The target is gamma-glutamylcyclotransferase from Sphingomonadales.

Target sequence: MQGASDTMIVCLGWGSLIWSPRSLPNDGEWRGDGPRLPIEFARVASDQRLTLVIHENSPPVTVLWTRMTSSSLDEAVEALAVREGCSRESIGFWSEAHSSAHPKIREIENWAKDRELESVVWTALRPGFPGKRGTPITCREALDHLSGLEGNQRAVAEKYVRKAPVQTATPYRAEIERAFGWTPI

Starting minibinder sequence: SFYARLDDDQLRALLAEVRRLAHAARDDEPGRRAVLELLGEIYRAVSGEQQEMVMDLIDETEPDNN

This is the structural model for those sequences.
Amino acid sequence: MQGASDTMIVCLGWGSLIWSPRSLPNDGEWRGDGPRLPIEFARVASDQRLTLVIHENSPPVTVLWTRMTSSSLDEAVEALAVREGCSRESIGFWSEAHSSAHPKIREIENWAKDRELESVVWTALRPGFPGKRGTPITCREALDHLSGLEGNQRAVAEKYVRKAPVQTATPYRAEIERAFGWTPI
Amino acid sequence: SFYARLDDDQLRALLAEVRRLAHAARDDEPGRRAVLELLGEIYRAVSGEQQEMVMDLIDETEPDNN
Repeated sequence: MQGASDTMIVCLGWGSLIWSPRSLPNDGEWRGDGPRLPIEFARVASDQRLTLVIHENSPPVTVLWTRMTSSSLDEAVEALAVREGCSRESIGFWSEAHSSAHPKIREIENWAKDRELESVVWTALRPGFPGKRGTPITCREALDHLSGLEGNQRAVAEKYVRKAPVQTATPYRAEIERAFGWTPI
Repeated sequence: SFYARLDDDQLRALLAEVRRLAHAARDDEPGRRAVLELLGEIYRAVSGEQQEMVMDLIDETEPDNN
């Protein structure tokens, strides 16, 4: 197969892709020197976890990256969509030939070109509460949401926050740690 | 494509019909998948603010699991 070694397709990660990649077809290694992107705990998923997404007004963090074993950009986009359980339209992508319209494409492009990569994929799910995607979640709203969780939903939400990579050191994460003691594990 | 020629009001009307289909299919996995495939087709055919209108409905229809 000409694929993975001759085709440099990478996937960016900043949350559960790192500790729970599931079906993601990658080389098994996450490198910590990805682009700097404004990542924040600014999305409430349908299962009530407070999840990490690109959030344009947040201070940037250095995200991670992995080498995909997919044979093409289209295959990589589809594979990430499958892992995320979302439509492929929520997957960001960049290549020299064409790219998606999702936020932060220029920052990702610059990083990719510096490393002579052919293409990059990432999860571009929008911030917000269910039914209110695209509308920013404030830190207070995030804390109030977590405060209201009970039982298994709370345990799953705590695990997500605490297992996020240490380098995903966001302002909301600092406040969550202060309020709940949910430090990295 | 047909979708690319719609003005905003026509797209809004189309999406209102698709929203009703999505609601009717919310507990029917094959039906929900078909609606998302249709929305994906529309999304890829339009641009700018129209893509945002379509993404709003995709997000309403998709139970994200990330």

All structures and binding effects described here come from computation, not measurement.

## Trial 1

With tyrosine in place of Gly40, arginine in place of Met55 and tyrosine in place of Asp59, the binder's predicted affinity decreases. In the parent, here the starting design, Met55 rests against target Glu89 and Arg126, and Asp59 forms a salt bridge with that arginine. The variant cannot be placed reliably, but removing an acid and adding a base beside Arg126 is plausibly unfavorable.

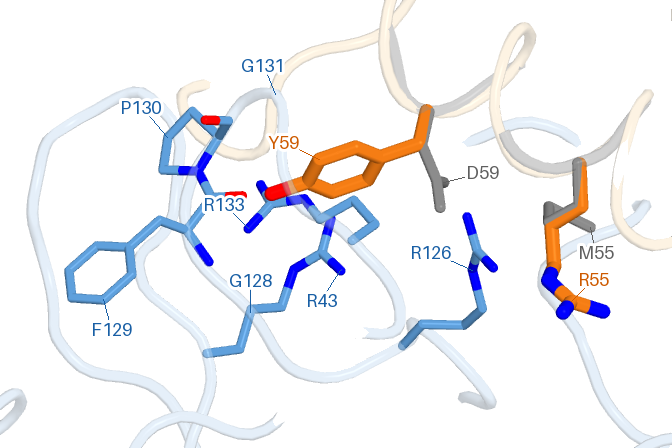
Binder Tyr59 and Arg55 (orange) overlaid on the parent's pose, with the old side chains in gray and target residues, including Arg43, Arg126 and Arg133, in blue. The close-ups each come from a single predicted structure, whose polar contacts are dashed; the text goes by what most predictions agree on, which may be fewer bonds.

## Trial 2

Arginine in place of Gln51, phenylalanine in place of Met55 and threonine in place of Ile58 are together predicted to be deleterious. The parent's Met55 and Ile58 both lie against target Glu89. Reshaping them may loosen that packing, although the variant's binding mode is uncertain.

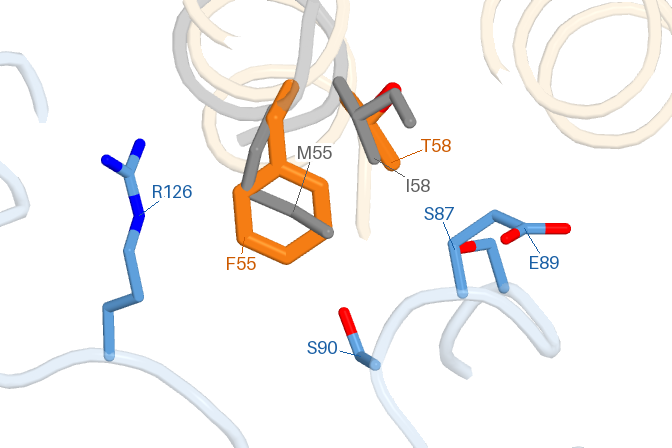
Binder Phe55 and Thr58, with target Glu89 and Arg126.

## Trial 3

A binder with valine in place of Tyr43 is predicted to bind worse. No dependable complex emerges, but valine is probably too short to replace the ring's packing against target Glu89.

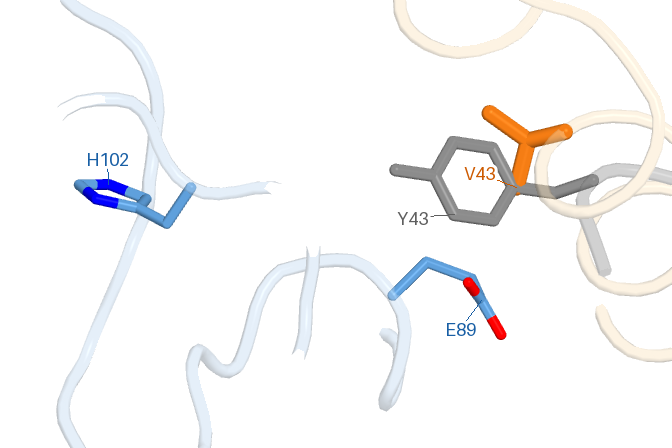
Binder Val43, with target Glu89 and His102.

## Trial 4

Arginine in place of Ile58, aspartate in place of Glu62 and glutamate in place of Asp64 decrease predicted affinity. The original residues contact target Glu89, Cys86 and the Arg43–Ser46 stretch, respectively. The new contacts are unresolved, and any of the mutations could be responsible.

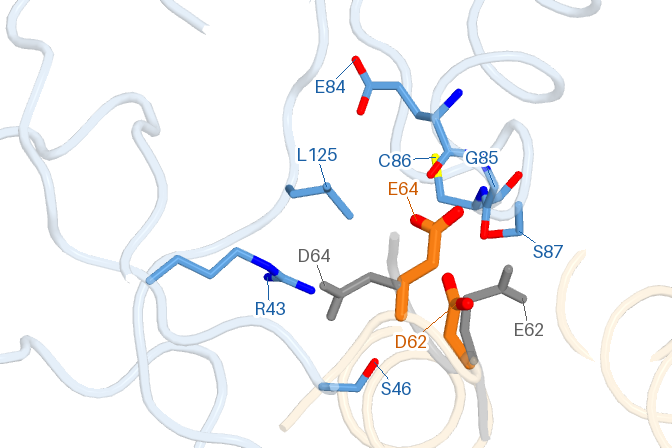
Binder Glu64 and Asp62 overlaid on the parent's pose, with target Arg43, Ser46 and Cys86.

## Trial 5

Phenylalanine in place of Gly40 makes the design less likely to bind, by the model. The glycine, in binder helix 2, just grazes target Glu89. A ring may not fit there, though the variant gives no reliable structure to confirm this.

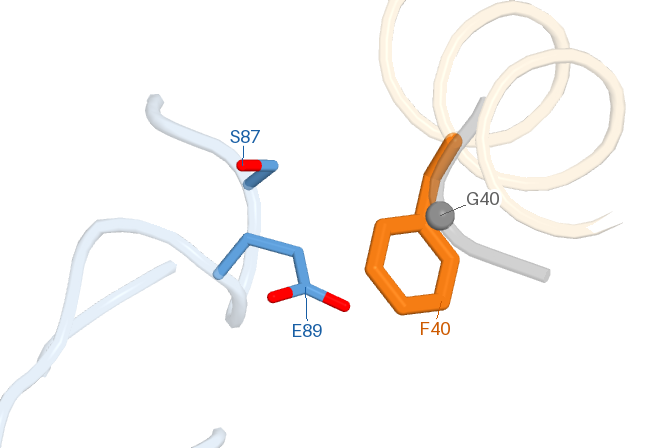
Binder Phe40, with target Ser87 and Glu89.

## Trial 6

With glutamine in place of Glu62, predicted affinity increases greatly. This residue in the binder's C-terminal loop still packs against target Cys86 and now hydrogen-bonds to Ser90 and to the side chain and backbone of Ser87. An amide can donate hydrogen bonds where a carboxylate only accepts them, which probably suits this target loop. The variant becomes the parent.

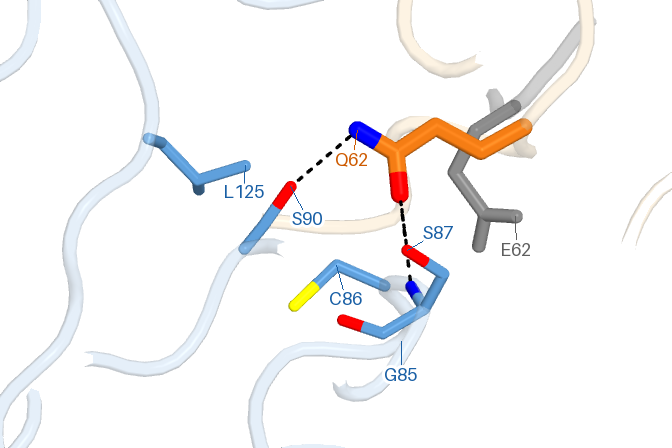
Binder Gln62, with target Cys86, Ser87 and Ser90.

## Trial 7

Arginine in place of His23, valine in place of Pro63 and arginine in place of Asn65 are predicted to be beneficial, and all are carried forward. Binder position 23 stays off the interface, while Pro63 and Asn65 only skim it. Their replacements make backbone hydrogen bonds: Val63 with target Ser46 and Gly85, and Arg65 with target Ser16, Arg83 and Glu84. Removing proline frees a backbone NH and may let the tail settle.

Elsewhere, binder Arg33 reaches the target's Cys86 backbone, and binder Asp59 gains salt bridges to target Arg43 and Arg133. Binder Gln62 loses its bond to the target's Ser87 side chain, and binder Asp64 leaves Ser46.

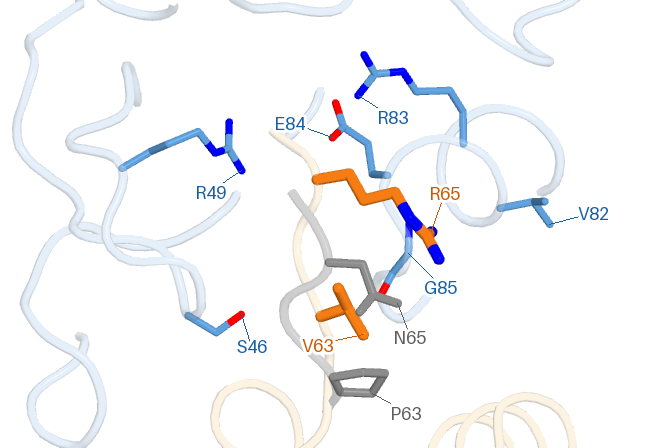
Binder Arg65 and Val63, with target Ser46, Arg83, Glu84 and Gly85.

## Trial 8

Isoleucine in place of Val18 is predicted to be neutral and is not kept. Neither side chain engages the target from this site in binder helix 1.

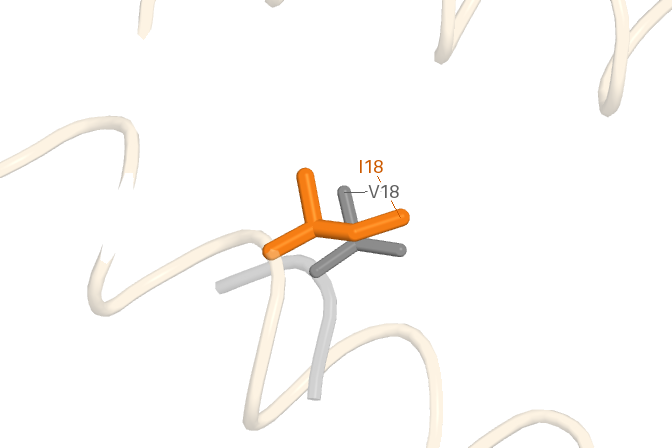
Binder Ile18, with no target residue close enough to draw.

## Trial 9

With lysine in place of Arg33, lysine in place of Gln62 and isoleucine in place of Val63, the design is predicted to bind far worse. Lys33 loses the target's Cys86 backbone, Lys62 touches target Cys86 and Ser87 without hydrogen bonding, and Ile63 merely brushes target Gly85. The binder shifts, and new contacts from its Asp64 and Asn66 apparently fail to compensate.

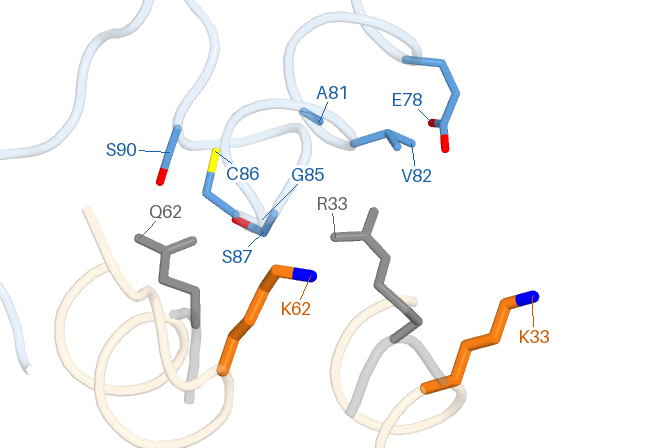
Binder Lys62 and Lys33, with target Glu78, Cys86 and Ser87.

## Trial 10

Serine in place of Leu36, alanine in place of Val63 and glutamine in place of Arg65 sharply decrease predicted affinity. Ser36 gives up a light contact with target Gly85–Ser87, and Ala63 lacks valine's backbone bonds. Gln65 holds target Glu84 but trades Ser16 and Arg83 for Arg22. Side chains may therefore matter even where the backbone does the bonding.

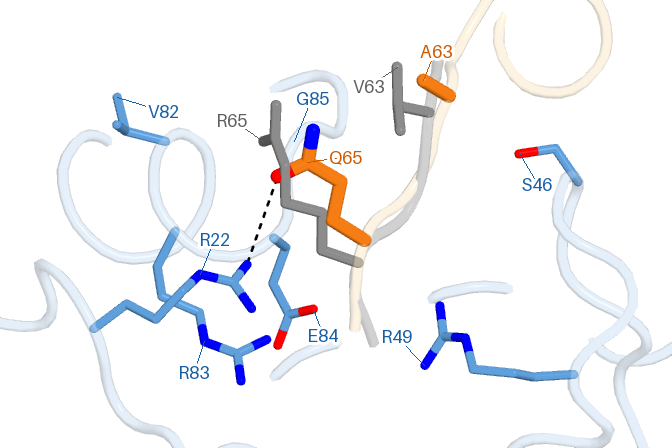
Binder Gln65 and Ala63, with target Arg22, Ser46 and Glu84.

## Trial 11

Arginine in place of Tyr43, aspartate in place of Arg44 and isoleucine in place of Arg65 are predicted to be strongly deleterious. The binder's new Arg43 pairs with target Glu89, but Asp44 replaces a salt bridge to that glutamate with a probable repulsion. Ile65 keeps the backbone bond to target Glu84 and gains one to Arg49, while losing those to Ser16 and Arg83.

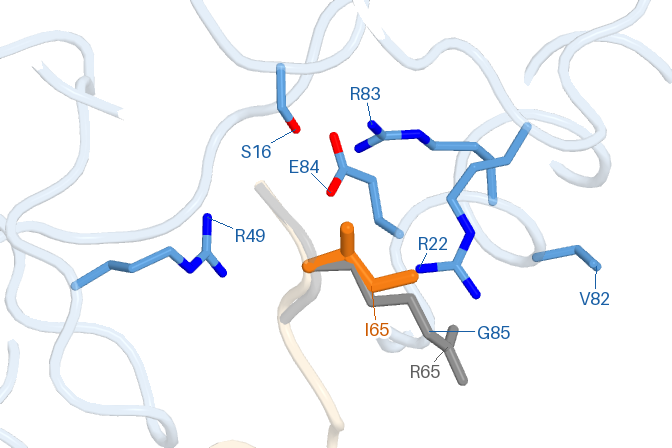
Binder Ile65, with target Arg22, Arg49, Arg83 and Glu84.

## Trial 12

Given methionine in place of Leu36, arginine in place of Gly40 and glutamate in place of Arg65, the design is much less likely to bind, by the model. Its placement is uncertain. Bulk at binder position 40 may again be unwelcome, and Glu65 could repel target Glu84, against which the parent's arginine rests.

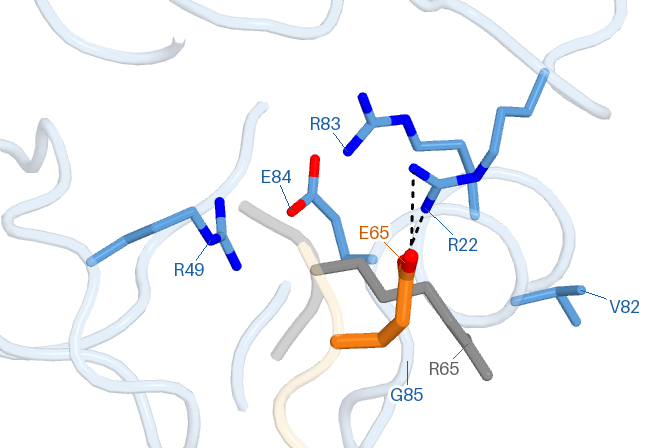
Binder Glu65, with target Arg83 and Glu84.

## Trial 13

Glycine in place of Ala22, asparagine in place of Asp27 and arginine in place of Glu37 increase predicted affinity, making this variant the parent. None of these positions makes lasting contact with the target, before or after. Binder Arg33 gains a salt bridge to target Glu78, while binder Asp59 loses its bridge to target Arg133. The benefit seems indirect, and the contacts do not clearly explain it.

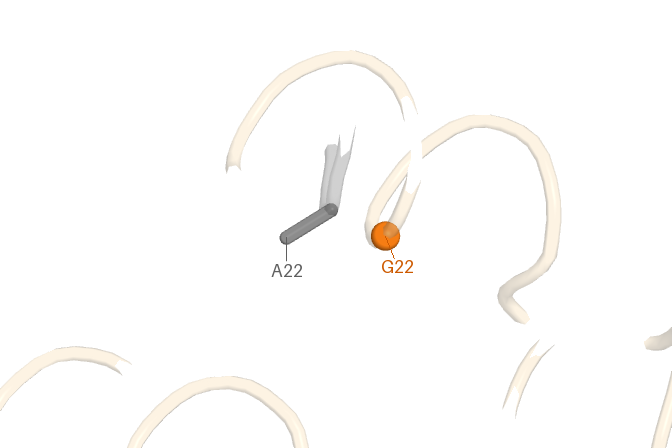
Binder Gly22, with no target residue within drawing range.

## Trial 14

With histidine in place of Arg32, lysine in place of Arg33 and alanine in place of Asp59, predicted affinity decreases steeply. The parent's arginines hold target Glu78 and the backbone of Gly85 and Cys86, and its Asp59 pairs with target Arg43 and Arg126. The variant finds no convincing position, perhaps because both anchors weaken together.

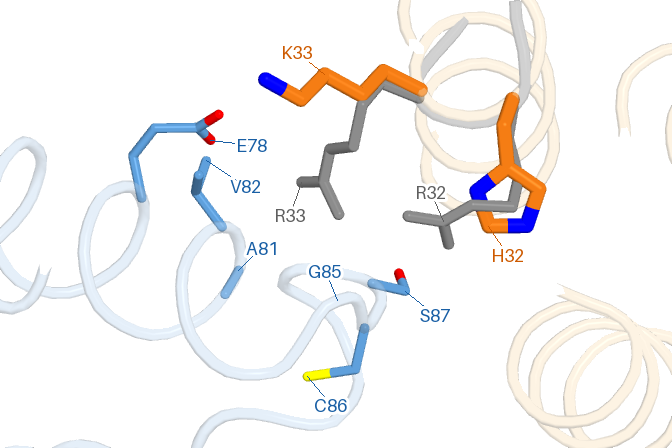
Binder Lys33 and His32 overlaid on the parent's pose, with target Glu78, Gly85 and Cys86.

## Trial 15

Serine in place of Glu41 leaves predicted affinity about the same, so the parent stays. Although binder helix 2 meets the target, neither residue makes a persistent contact.

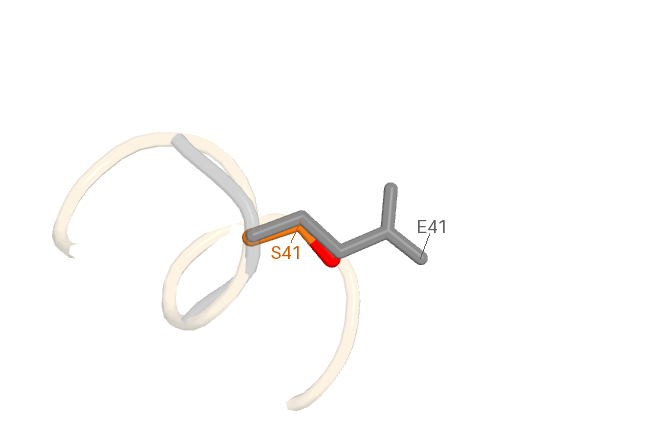
Binder Ser41, with no target residue near enough to show.

## Trial 16

Asparagine in place of Asp7, glutamate in place of Arg20 and alanine in place of Gly31 are predicted to be neutral and are not retained. These binder positions remain outside the interface.

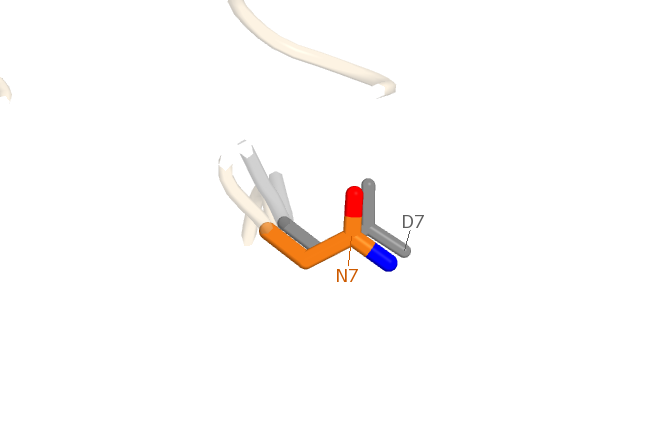
Binder Asn7, with no target residue in range.

## Trial 17

A design with phenylalanine in place of Arg32, alanine in place of Arg33 and isoleucine in place of Asp56 is predicted to bind much worse. The arginines' contacts with target Glu78, Val82, Gly85 and Cys86 disappear, as does the aspartate's salt bridge to target Arg126. The nonpolar replacements form no stable contacts, and binder Met55 also loses its packing.

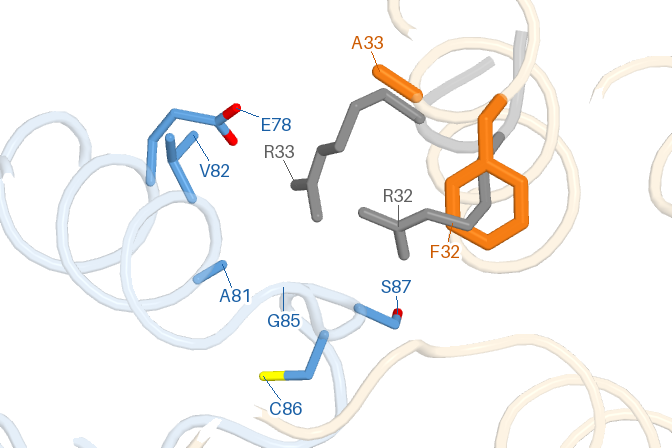
Binder Ala33 and Phe32, with target Glu78, Val82, Gly85 and Cys86.

## Final design

The best design is that of trial 13, predicted to bind far better than the start. It carries Gly22, Arg23, Asn27, Arg37, Gln62, Val63 and Arg65.

Final sequence: SFYARLDDDQLRALLAEVRRLGRAARNDEPGRRAVLRLLGEIYRAVSGEQQEMVMDLIDETQVDRN

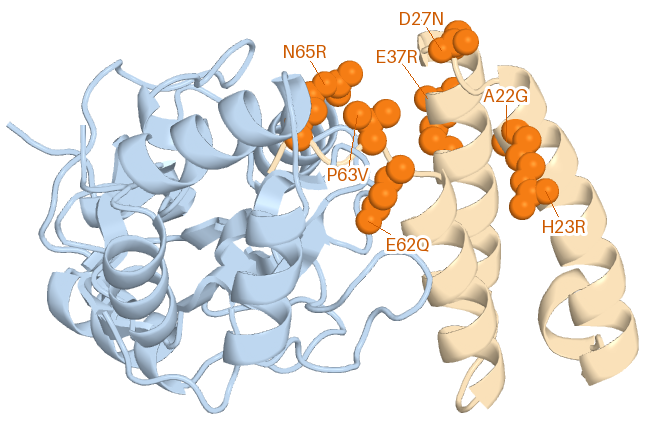
The final complex, with the target pale blue, the binder pale orange and side chains that differ from the start as orange spheres.

The predictions favor a binder that surrounds the target's Gly85–Ser90 loop with hydrogen-bond donors. Glutamine at binder position 62 has the clearest support, because it is tested alone. Arginines at 32 and 33, valine at 63 and arginine at 65 are supported only by combined mutations. The tail, through Asn66, attaches largely by its backbone.

Around target Glu89, the model favors packing from binder Tyr43, Met55 and Ile58 and a positive charge at 44. Facing target Arg43, Arg126 and Arg133, it favors aspartates at binder positions 56, 59 and 64.

The predictions argue against bulk at binder position 40, a small side chain at 43, an acid at 62 and, less certainly, acids at 44 or 65. Mutations away from the interface are mostly predicted to be neutral, though some may help indirectly.